# Designing a minibinder for a Streptomyces DUF397 protein

The target is a DUF397 domain-containing protein from Streptomyces.

Target sequence: MSKPGKARYRLSAVKASYEEAVGGSEVEVETDDGKVYTFPHPLFTDDDTAKAIDAAEGDGAKARVLLGDQWDAFVKSGGDANGLMLVYVAARSEMQDTLGKHRPTKR

Starting binder: SEEEEKELIRLLYYFTLGMLRDLEAAAPPEYRSTFRDQIAELRAIMATKDPTYRQFRSIFKAAMRAVDEIEAAEAAQ

Co-folded model of the target and the binder:
Amino acid sequence: MSKPGKARYRLSAVKASYEEAVGGSEVEVETDDGKVYTFPHPLFTDDDTAKAIDAAEGDGAKARVLLGDQWDAFVKSGGDANGLMLVYVAARSEMQDTLGKHRPTKR
Amino acid sequence: SEEEEKELIRLLYYFTLGMLRDLEAAAPPEYRSTFRDQIAELRAIMATKDPTYRQFRSIFKAAMRAVDEIEAAEAAQ
Repeated sequence: MSKPGKARYRLSAVKASYEEAVGGSEVEVETDDGKVYTFPHPLFTDDDTAKAIDAAEGDGAKARVLLGDQWDAFVKSGGDANGLMLVYVAARSEMQDTLGKHRPTKR
Repeated sequence: SEEEEKELIRLLYYFTLGMLRDLEAAAPPEYRSTFRDQIAELRAIMATKDPTYRQFRSIFKAAMRAVDEIEAAEAAQ
């Protein structure tokens, strides 16, 4: 079958499929007051942010890097830096399972 | 652990390779070299002694950006 004359290439569909396979490009954390804060999924974190997280000493400093401008509001909402970093570690840890289950068409 | 990190890196390599192949197949012909070049870069990194998670993540994210750029260029035509 020849391709259609105005064939549409589905790059965005492939992109969305791979984003969905890892659970999305952002991780959401809800505090007890119902407010939602976000940080990039470990796979989508830019290199400068990732380096700053690695260099930061302690969960407080790392969480502040992850949340950036959201940090002050997160703390006022009752957010906990150790808890946030547990979510981050869980997302990274779960990637092994997620990546192992998603099998694209080729080995 | 070190062994767990190596396994994560290996899984990310295959995941990224699969994505790049799917993107190359889906891409308009004039853009396929973009993903083919990224595949070559990915394979070169894997062939080094100590490939890192950051190296593969960088290619993964570059591929995602390339999709956005190609679709924006296609929408402008």

All structures and changes in binding described here are computational predictions, unconfirmed by experiment.

## 1. What do L to Q at position 23, R to Q at 54, K to M at 61 and D to E at 68 do together?

This candidate scores far below the starting design, our incumbent, and cannot be placed reliably on the target. Originally, L23 in helix 1 packs against target L11 and V14. In helix 3, R54 touches target K51, K61 hydrogen-bonds to the backbone of target F44 and T45, and D68 pairs with target K15. No single substitution can be blamed.

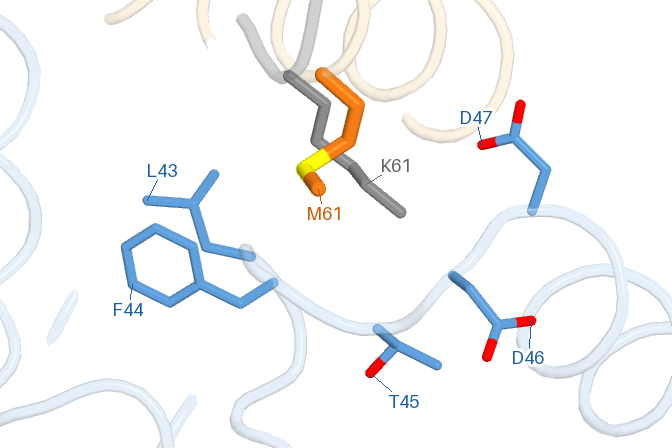
K to M at position 61 near target F44 and T45, with the old side chain gray, the new one orange and target residues blue. These views use one predicted model apiece and draw its polar contacts as dashes; some don't hold up in repeat predictions, and the text doesn't count them.

## 2. How does R to I at position 57 fare?

It is predicted to bind more weakly. From helix 3, R57 hydrogen-bonds to the backbone of target P42 and T45, packs against L43 and forms a salt bridge with D47. Isoleucine touches L43 and F44 but cannot make those polar contacts, which probably explains the decline.

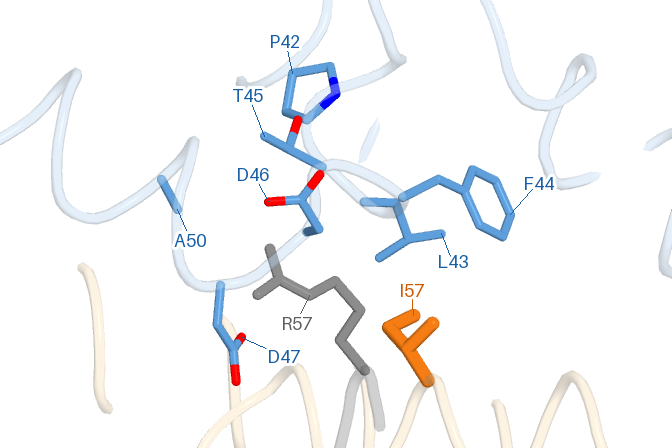
R to I at position 57 beside target P42, L43, F44, T45 and D47.

## 3. Does E to Q at position 4 matter?

Predicted binding is essentially unchanged, so the incumbent stays. Acid and amide alike only graze target Q96 from the start of helix 1, suggesting that this charge contributes little.

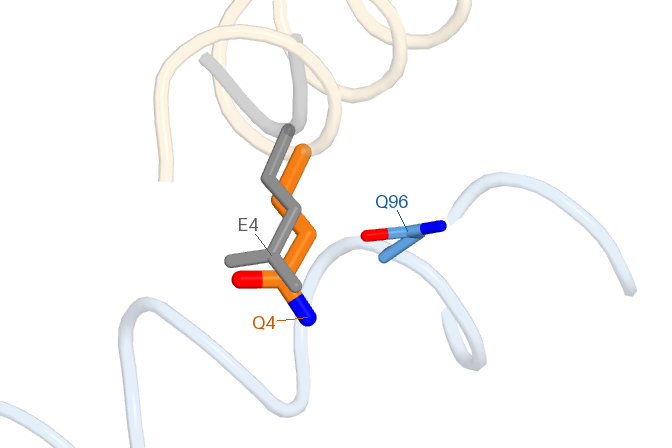
E to Q at position 4 near target Q96.

## 4. What about R to P at position 32 with R to I at 57?

The pair is predicted to be severely damaging, and no dependable pose emerges. R32 has no stable contact with the target, but proline could disrupt helix 2, where it sits. That might compound the loss of R57's polar contacts, which looks costly even alone.

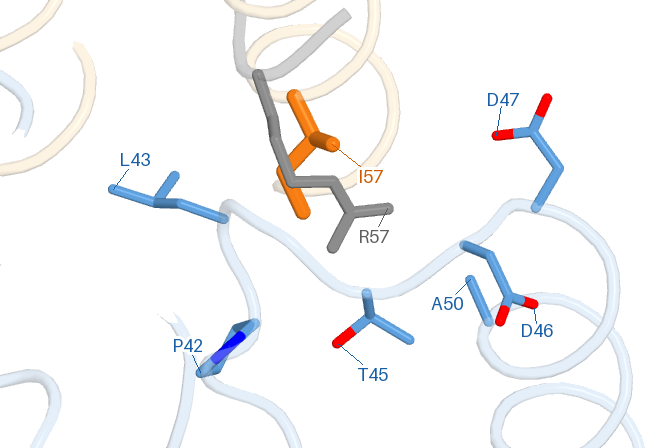
R to I at position 57 near target P42, L43, T45 and D47.

## 5. What follows from F to M at position 15?

The candidate scores far below the incumbent, with its placement uncertain. F15, in helix 1, nestles among target Y18, A21, V22, L99 and H102. Methionine is also hydrophobic, so the pocket seems to need the breadth and rigidity of a ring.

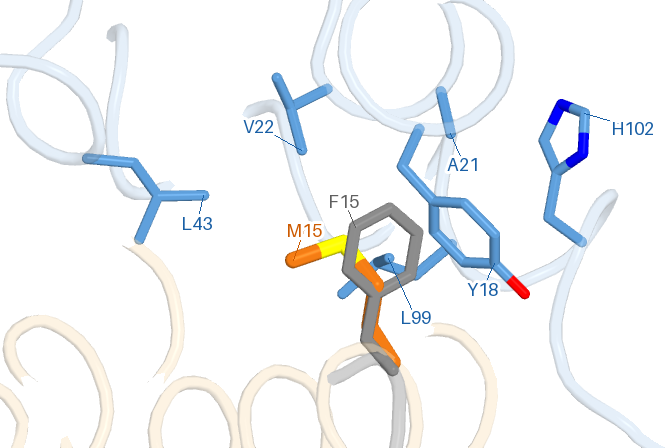
F to M at position 15 among target Y18, A21, V22, L99 and H102.

## 6. How do Y to P at position 53 and V to I at 67 perform?

Together they are predicted to impair binding greatly, leaving no trustworthy complex. Both sit in helix 3, where Y53 contacts target M95 and the P42 backbone, and V67 packs against target L11 and K15. Losing the ring or crowding position 67 could each be responsible.

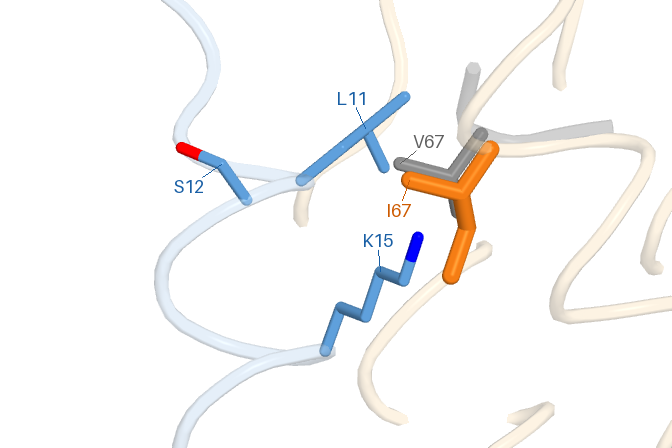
V to I at position 67 beside target L11, S12 and K15.

## 7. What happens with R to L at position 57?

Binding is predicted to weaken. Leucine keeps the packing against target L43 but gives up arginine's backbone hydrogen bonds and salt bridge. Binder K61 picks up target D47, apparently without making up the difference. As with isoleucine, hydrophobic contact seems insufficient here.

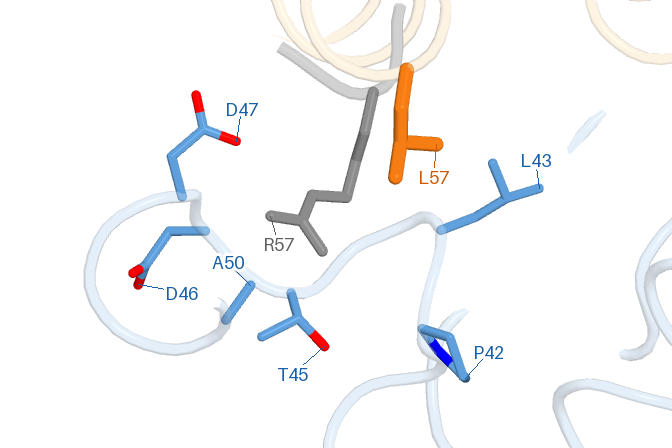
R to L at position 57 beside target P42, L43, T45 and D47.

## 8. What comes of R to Q at position 21 and S to N at 58?

This candidate is predicted to bind more tightly and becomes the incumbent. In helix 1, R21 barely reaches target K106 and R107, whereas Q21 packs against K106. In helix 3, N58 turns serine's glancing contact with target D47 into a hydrogen bond. Either that bond or less positive charge near the target's basic tail could help.

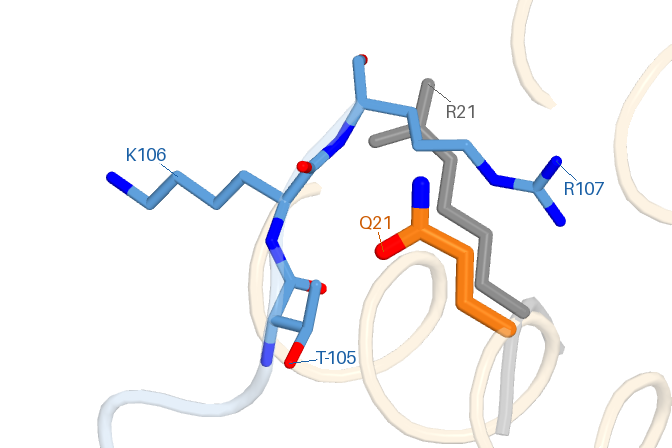
R to Q at position 21 near target T105, K106 and R107.

## 9. Does Y to F at position 53 change things?

The substitution is predicted to be advantageous and is carried forward. Y53 hydrogen-bonds to the backbone of target P42 and L43, and phenylalanine drops those bonds while still packing against L43 and M95. Binder R57 regains a bond to P42 that it lost in the previous step, so the hydroxyl may have been competing with it.

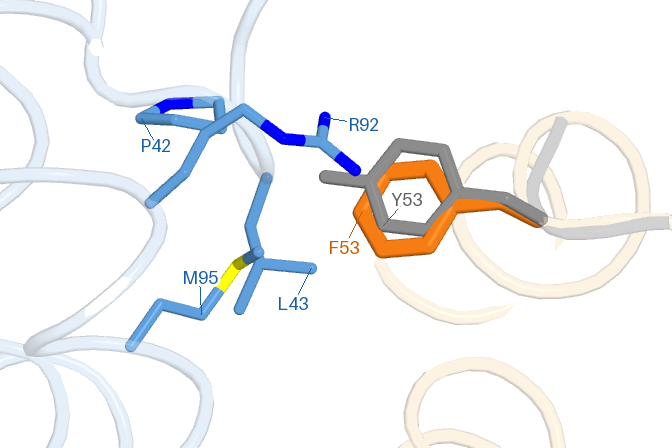
Y to F at position 53 among target P42, L43, R92 and M95.

## 10. What about E to D at position 4, R to M at 10, G to D at 18 and F to N at 60?

The combination scores below the incumbent. In helix 1, position 4 still grazes target Q96, M10 removes a positive charge near target R103, and D18 adds packing against target Y18 and P104. In helix 3, N60 touches target L43 and F44 as phenylalanine did, but a small polar amide probably suits them less well. Binder M19, R57 and N58 also each lose a hydrogen bond, so the cause remains open.

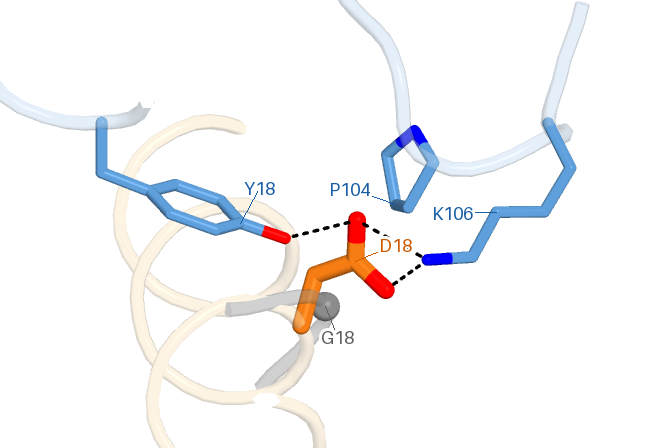
G to D at position 18 near target Y18, P104 and K106.

## 11. How do G to S at position 18, M to F at 19, K to L at 61 and M to R at 64 fare?

The set is predicted to improve binding, making this the new incumbent. In helix 1, S18 adds packing and another hydrogen bond to target Y18. F19 lacks methionine's backbone bond to Y18 but extends its packing to target V14 and K15.

In helix 3, L61 still covers target F44, without lysine's bond to the T45 backbone. R64 keeps methionine's packing against target K15 and F44 and adds a salt bridge to E19, despite K15's nearby positive charge. The four share the credit, since none is tried alone.

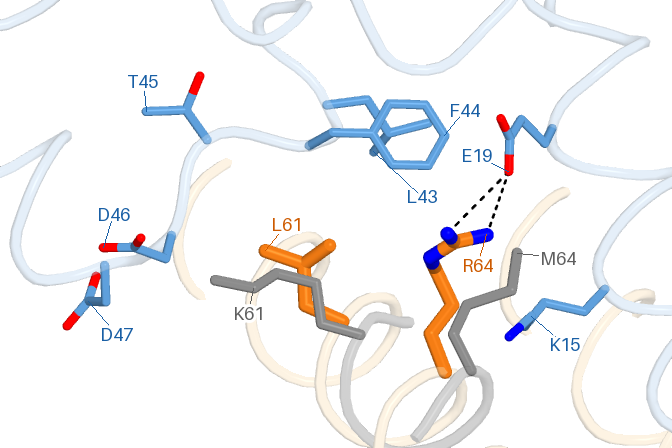
M to R at position 64 and K to L at 61 near target K15, E19, F44 and T45.

## 12. What do L to M at position 11, A to S at 26, F to H at 35 and R to Q at 54 do?

Predicted binding is far weaker, and the pose is unreliable. In the incumbent's helix 1, L11 lies against target Q96, L99 and G100, and A26 against target R10. F35, in helix 2, skims target L11, while R54 now pairs with target D47. Disturbed packing and the loss of that salt bridge are both plausible causes.

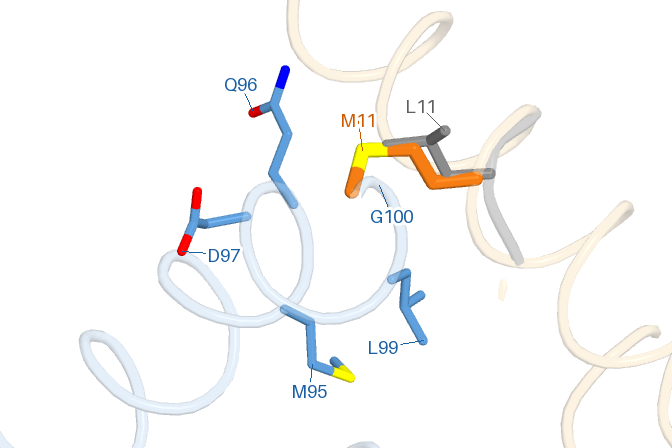
L to M at position 11, overlaid on the incumbent's pose, near target Q96, L99 and G100.

## 13. What is the effect of F to T at position 35 with L to I at 61?

The candidate falls far below the incumbent and has no convincing placement. F35 has little target contact but may support the binder's own fold. L61 rests on target F44, where isoleucine's branching closer to the backbone might fit poorly. Neither idea is tested separately.

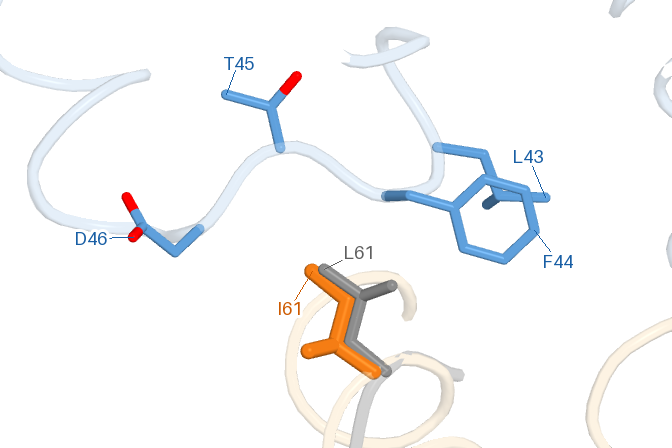
L to I at position 61 near target L43, F44 and T45.

## 14. How about A to L at position 27 and N to D at 58?

These are predicted to be very damaging together. In the loop after helix 1, leucine packs against target L11, which alanine only brushes. However, D58 puts a negative charge beside target D47, where asparagine was neutral, and binder R57 loses both backbone hydrogen bonds. Repulsion may be unsettling this region, though leucine could also contribute.

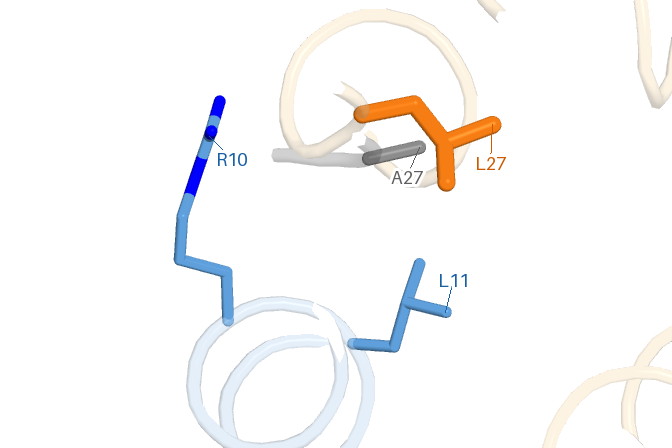
A to L at position 27 beside target R10 and L11.

## 15. Where does R to H at position 57 lead?

It is predicted to impair binding. Histidine packs against target L43 and bonds to its backbone, but arginine's bonds to P42 and T45 disappear, as does the salt bridge from binder E5 to target R92. All three replacements tried here suggest that arginine's reach and multiple hydrogen-bond donors matter.

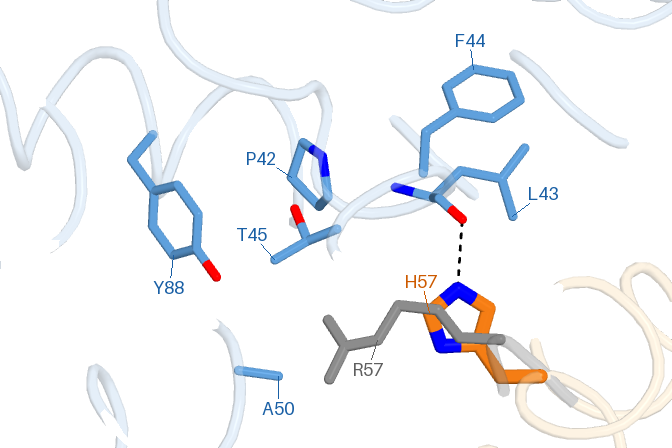
R to H at position 57 near target P42, L43, F44 and T45.

## 16. What results from F to L at position 19, F to M at 53, L to M at 61 and I to L at 70?

The candidate scores far below the incumbent, with no reliable pose. It removes two rings: F19 against target V14, K15 and Y18, and F53, now against target R92 and M95. It also reshapes helix 3's contacts with target F44 and L11. All four replacements are hydrophobic, so shape probably matters, though the culprit is unknown.

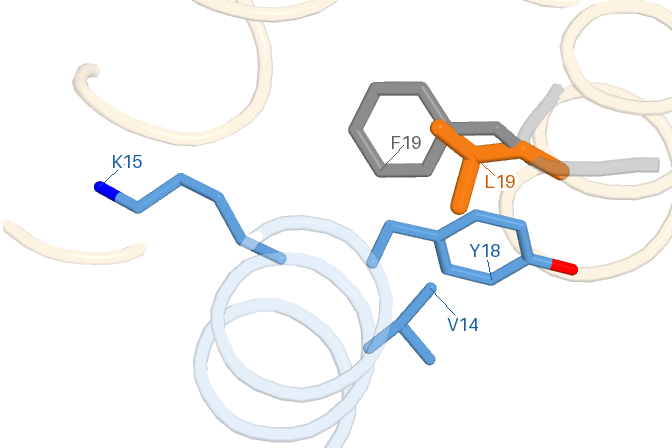
F to L at position 19, overlaid on the incumbent's pose, near target V14, K15 and Y18.

## The resulting design

Candidate 11, which inherits the substitutions of candidates 8 and 9, is the best overall. It is predicted to bind much more tightly than the starting design, with a confidently modelled interface.

Final binder: SEEEEKELIRLLYYFTLSFLQDLEAAAPPEYRSTFRDQIAELRAIMATKDPTFRQFRNIFLAARRAVDEIEAAEAAQ

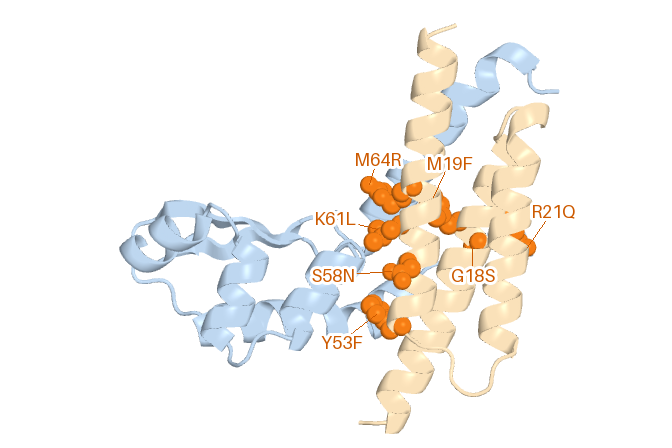
The final complex, with the target pale blue, the binder pale orange and side chains that differ from the start as orange spheres.

## What does this target want from a binder?

The predictions favor hydrophobic packing from helices 1 and 3, edged with polar contacts. Single substitutions give the clearest guidance: phenylalanine at binder position 15 for the pocket around target Y18 and L99, phenylalanine over tyrosine at 53 near target M95, and arginine at 57 for the backbone of target P42 and T45.

With less direct evidence, they favor leucines at 8, 11 and 12 along the target's M95 to G100 stretch, small polar S18 and aromatic F19 at target Y18, and F60 and L61 over target F44. Neutral amides appear to suit 21 and 58. Binder E5, R54, R64 and D68 supply modelled salt bridges to target R92, D47, E19 and K15, respectively.

The predictions argue against methionine at 15 and against isoleucine, leucine or histidine at 57. More tentatively, they discourage an acid at 58, proline within the helices, and small or polar replacements for F35 and F60.